Scientist: The target is a DUF1844 domain-containing protein from an Acidimicrobiaceae bacterium: MSTLWTPDGERPVPPPKKEQNPPQENGASEPTTEEVRNAEASVEQLRKELLDAAAEDVVTNHCYGLFELAAIYLSATPPKLKDASLAIDALSAITEGLKGRLGMAEAEVQEALSQLKLAFVQISAIKEKPDEKA

The starting minibinder is: SVAEAFVEAYIYIQNSNSEEAREAARQMFELLRGATEERLREVEDTDEEEAIILRVLIIWSDLMIEYFSRPLNQ

Colleague: All structures and binding outcomes here come from prediction rather than measurement.

Scientist: Is the binder substitution V2L better, worse or a tie?

Colleague: A predicted tie. In the binder's first helix, neither valine nor the larger leucine touches the target steadily. The starting sequence remains the working design.

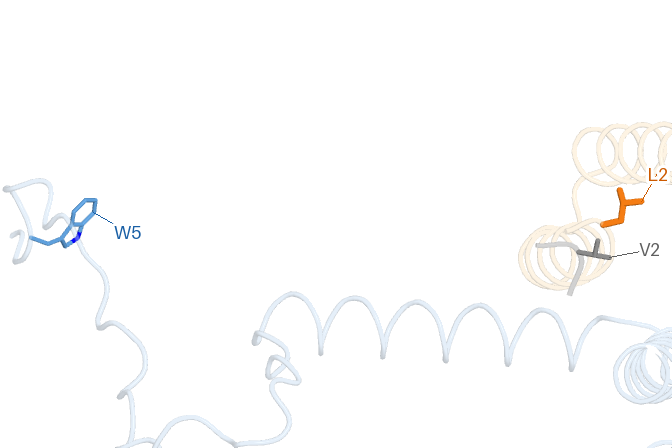
V2L near target W5, with the old side chain gray, the new one orange and target residues blue. In every panel, a dashed line is a polar contact in that particular model; some don't hold up in repeat predictions, and the text doesn't count them.

Scientist: With Y10N/A35I, would the complex be more or less stable?

Colleague: About equally stable in the prediction, so neither is kept. In the first helix, Y10 rests against target G65, whereas N10 packs against and hydrogen-bonds to target E68 as the pose shifts. Position 35, in the second helix, makes no steady contact either way.

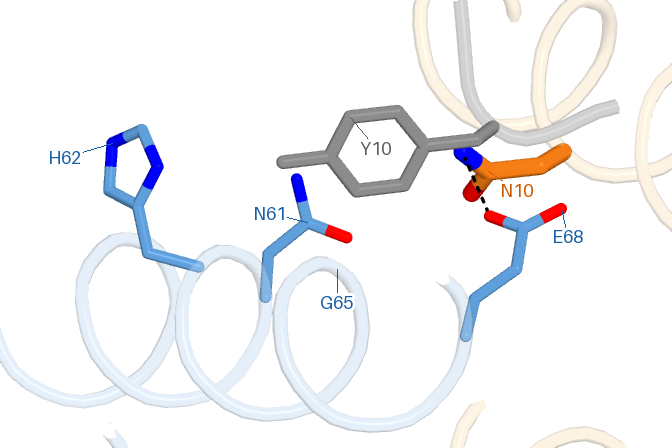
Y10N with target N61, H62, G65 and E68.

Scientist: What happens to binding with L57F?

Colleague: It is predicted to go up. L57, in the binder's third helix, only grazes target A71, while phenylalanine packs against both A71 and I72. The larger ring probably covers this hydrophobic patch better. The binder also shifts, bringing its E49 against target I123. This becomes the working design.

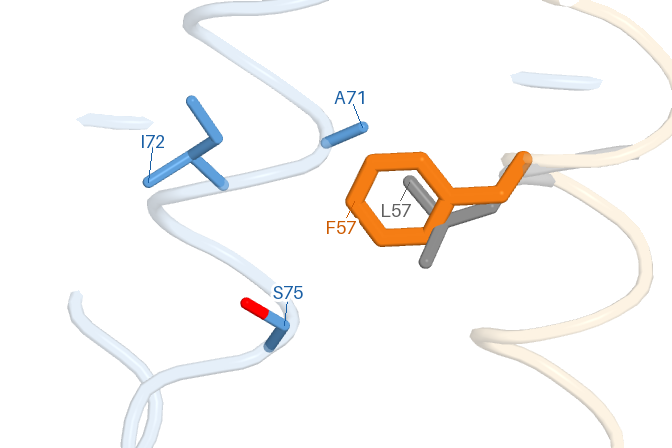
L57F with target A71, I72 and S75.

Scientist: If we swap in Y67I, does the binder hold on differently?

Colleague: Yes, its predicted hold weakens. Y67, late in the third helix, packs against target D57, N61 and Y64 and hydrogen-bonds to the D57 backbone. Isoleucine keeps only Y64, probably because it is shorter and has no polar group. Tyrosine stays.

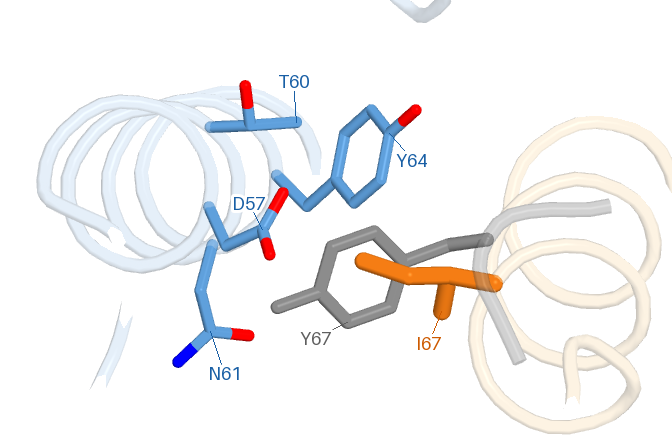
Y67I with target D57, T60, N61 and Y64.

Scientist: True or false: Y10N alone would outperform the working design.

Colleague: True, by a large predicted margin, and it is carried forward. Y10 here hydrogen-bonds to target N61 and packs against G65 and E68. Asparagine trades all that for a hydrogen bond to E68, whose carboxylate suits an amide donor. The smaller residue may let the binder settle better: the pose shifts, and binder W60 packs against target Y64 instead of bonding to its backbone. The earlier tie included A35I and lacked F57, so either could account for the difference.

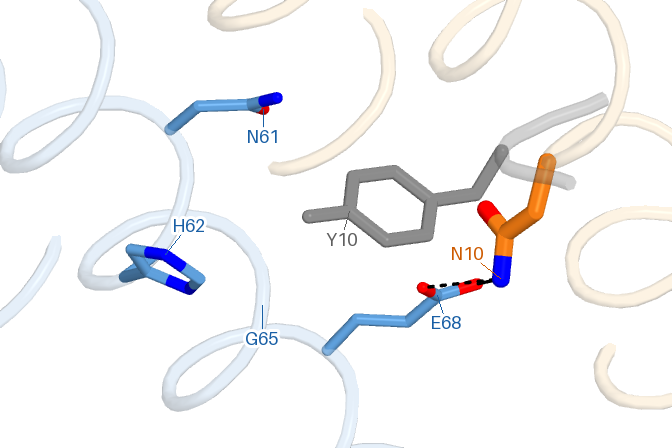
Y10N with target N61, H62, G65 and E68.

Scientist: How would you rate N17F: better, worse or a tie?

Colleague: Far worse in the prediction, so it is dropped. N17, in a binder loop, hydrogen-bonds to target E49. Phenylalanine cannot, and lies against target L46 and L50 instead. The binder moves, parting its W60 from target Y64 and its L63 from target F67. The new hydrophobic contact apparently fails to cover those losses.

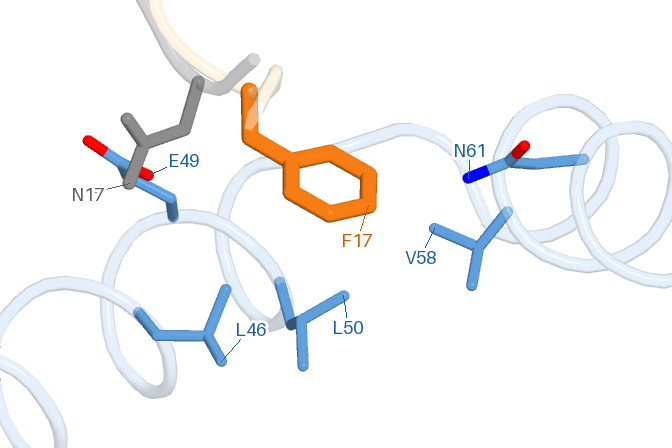
N17F with target L46, E49, L50, V58 and N61, the old binder overlaid on the new pose.

Scientist: Would S18T make the complex more or less stable?

Colleague: Less stable, as modelled, so serine stays. Neither residue at this loop position contacts the target steadily. Threonine's branch may act indirectly through the loop, since the pose shifts and binder W60 goes from packing against target Y64 to bonding with its backbone.

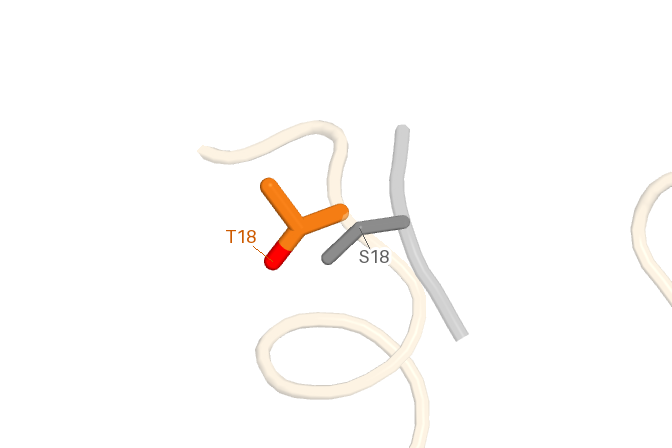
S18T, the old binder overlaid on the new pose, with no target residue close enough to draw.

Scientist: What does F57M do to binding?

Colleague: Predicted binding drops sharply. Methionine loses the ring's contacts with target A71 and I72, and in the shifted pose binder V7 leaves I72 too. Since leucine also does worse, this patch seems to want a broad, rigid side chain. F57 stays.

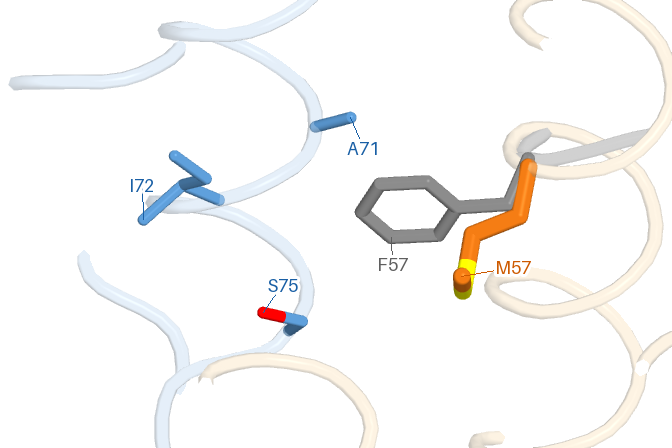
F57M with target A71, I72 and S75.

Scientist: Does N17K/E48I change the binder's grip?

Colleague: Yes, it is predicted to loosen, and both are discarded. Lysine still touches target E49 but loses asparagine's hydrogen bond, and forms no salt bridge despite the opposite charge. In the third helix, E48 packs against target I126, which isoleucine hardly reaches. Either substitution could be responsible.

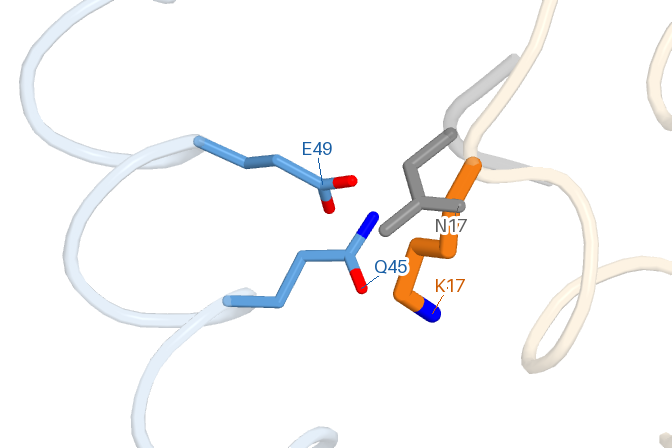
N17K with target Q45 and E49, the old binder overlaid on the new pose.

Scientist: True or false: E49I/Y67H would beat the working design.

Colleague: True, according to the prediction, and both join the working design. Binder E49, in the third helix, gives up a salt bridge with target K127, and isoleucine packs against target I126 instead. Y67 by now touches only target Y64, a contact histidine's ring preserves. Hydrophobic packing may be worth more than an exposed salt bridge, but the credit cannot be divided between the substitutions.

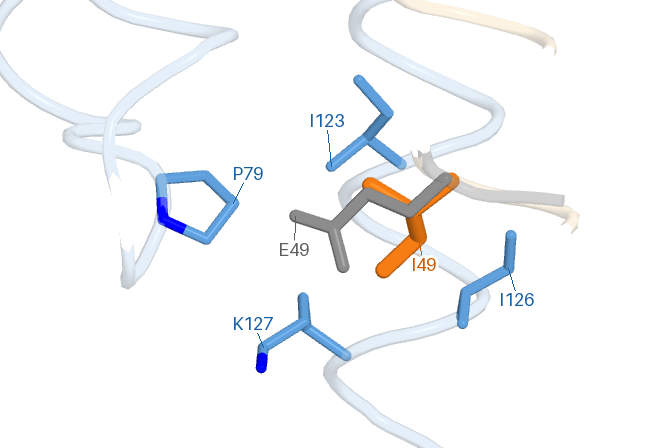
E49I with target P79, I123, I126 and K127.

Scientist: Is I13V better, worse or a tie?

Colleague: Predicted to be far worse, so isoleucine stays. Neither residue makes steady contact from this first-helix position, so the interface does not explain it. The lost carbon might matter to the binder's own packing.

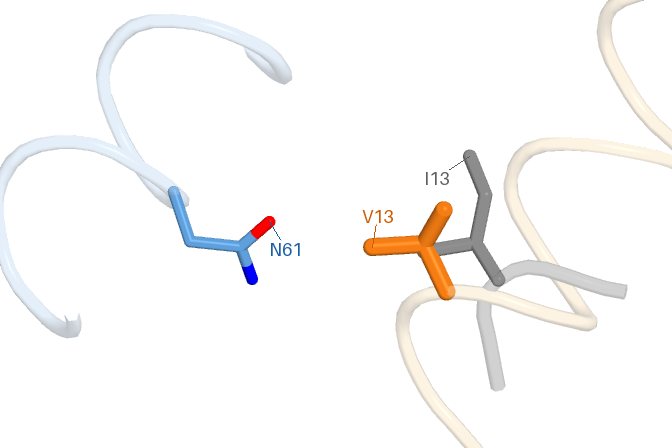
I13V near target N61.

Scientist: Is the complex more or less stable with I59R?

Colleague: Much less stable, as computed, and it is dropped. I59, in the third helix, packs against target F67, A112 and Q115. Arginine keeps Q115 and forms a salt bridge with target E111, but abandons F67 and A112. The pose shifts, and binder N10 loses its bond to target E68. The charge pair seems a poor exchange for that hydrophobic fit.

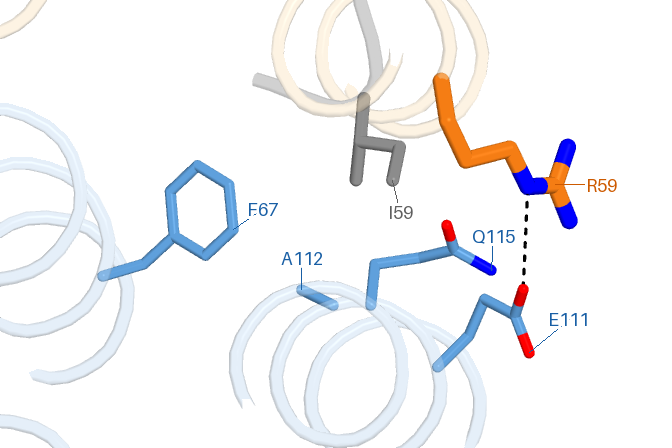
I59R with target F67, E111, A112 and Q115.

Scientist: What happens to binding if N10Y restores the tyrosine?

Colleague: It is expected to fall steeply. Tyrosine bonds to the backbone of target N61 and packs against G65 and E68, but asparagine's bond to E68 goes, and binder L63 leaves target Y64. Again, the bulkier residue touches more yet fares worse. N10 stays.

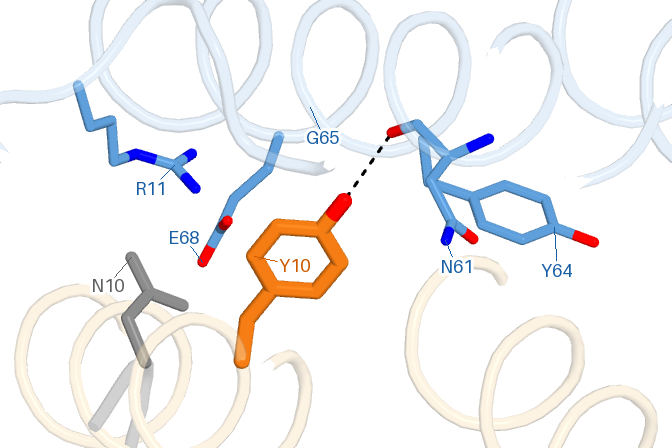
N10Y with target R11, N61, Y64, G65 and E68.

Scientist: Would the binder hold on differently with L63A?

Colleague: Yes, its predicted hold is much weaker. From the third helix, L63 nestles among target Y64, F67, E108 and A112. Alanine only brushes Y64, probably leaving a hollow, and binder V56 and I59 also lose contacts as the pose shifts. Leucine is kept.

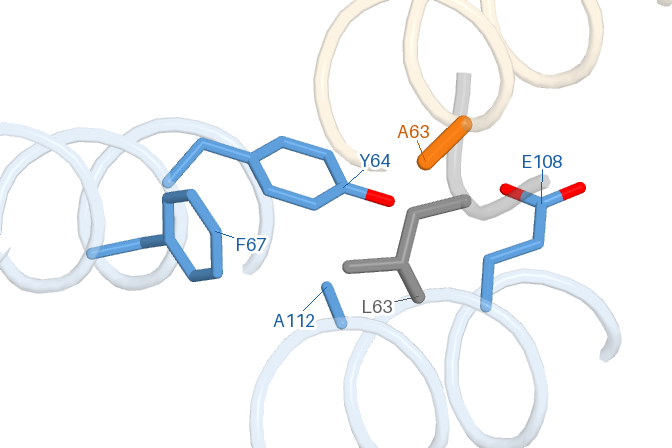
L63A with target Y64, F67, E108 and A112.

Scientist: True or false: A9I would improve on the working design.

Colleague: False, it is predicted to fall far short, so alanine stays. Neither residue at this first-helix position contacts the target steadily, though binder W60 loses its packing against target Y64. Crowding within the binder is possible, but the contacts leave the cause open.

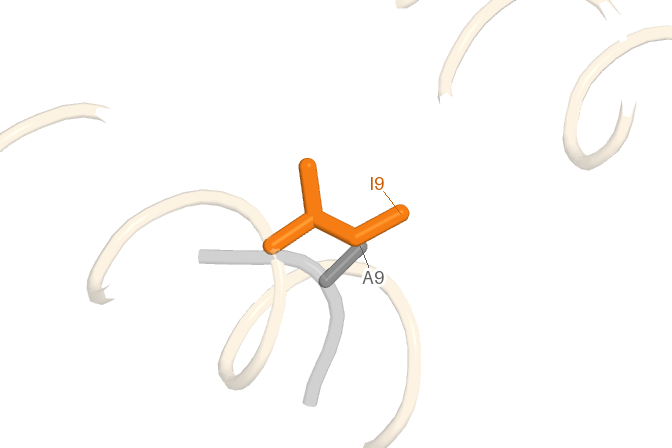
A9I, with no target residue close enough to draw.

Scientist: Better, worse or a tie for N10M?

Colleague: Far worse by prediction, so asparagine remains. Methionine touches target E68 but cannot donate a hydrogen bond to it. Together with tyrosine's result, that suggests this spot suits a small polar donor.

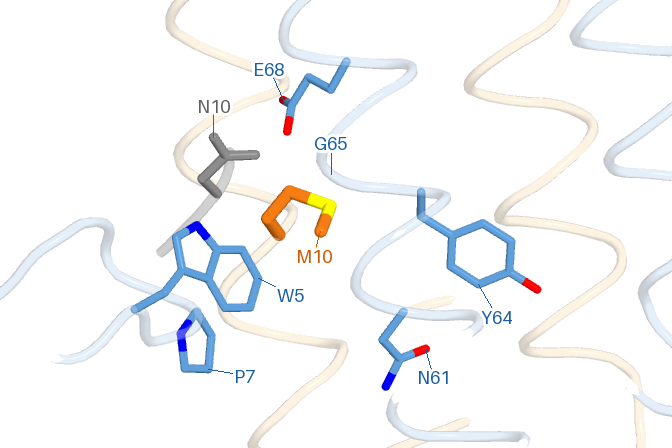
N10M with target W5, P7, N61, Y64, G65 and E68.

Scientist: Would I59F leave the complex more or less stable?

Colleague: Much less stable in the model, so I59 stays. The ring keeps target A112 and Q115 but, like arginine, exchanges F67 for E111, and binder V56 leaves target A71 as the pose shifts. Hydrophobicity alone appears insufficient; isoleucine's compact shape probably matters.

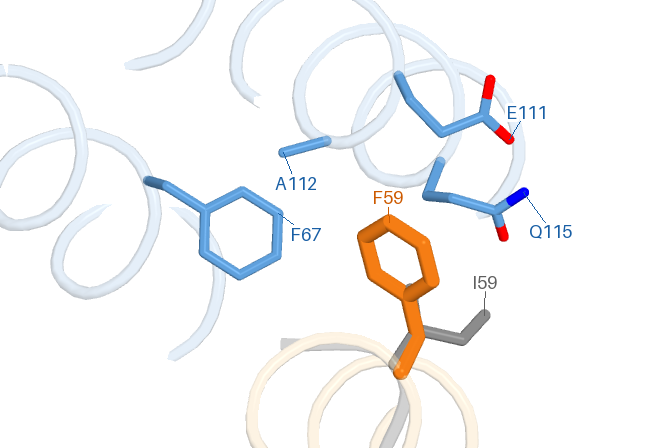
I59F with target F67, E111, A112 and Q115, the old binder overlaid on the new pose.

Scientist: Which design is best overall?

Colleague: Y10N/E49I/L57F/Y67H, with a confidently modelled interface and far better predicted binding than the start: SVAEAFVEANIYIQNSNSEEAREAARQMFELLRGATEERLREVEDTDEIEAIILRVFIIWSDLMIEHFSRPLNQ

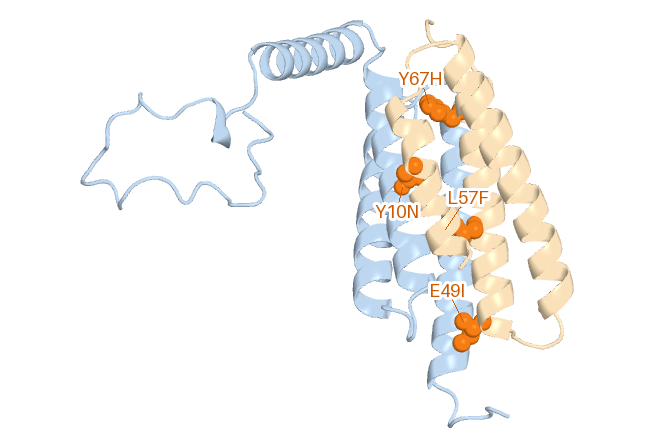
The final complex, with the target pale blue, the binder pale orange and the side chains that differ from the start as orange spheres.

Scientist: So what does this target want from a binder?

Colleague: The predictions favor a largely hydrophobic face on the binder's third helix. They favor an aromatic ring at 57 against target A71 and I72, a compact isoleucine at 59 against F67 and A112, and leucine at 63 between Y64 and F67. Binder I52, I53, V56, W60 and M64 complete that face, though they are never varied. Isoleucine at 49, against target I126, and histidine at 67, against target Y64, are favored as a pair. The first helix does best with a small hydrogen-bond donor, N10, facing target E68.

The predictions argue against large side chains at binder positions 10 and 59, smaller ones at 57 and 63, and replacing N17 with phenylalanine. They also favor keeping binder A9, I13 and S18, where substitutions hurt even without steady target contact.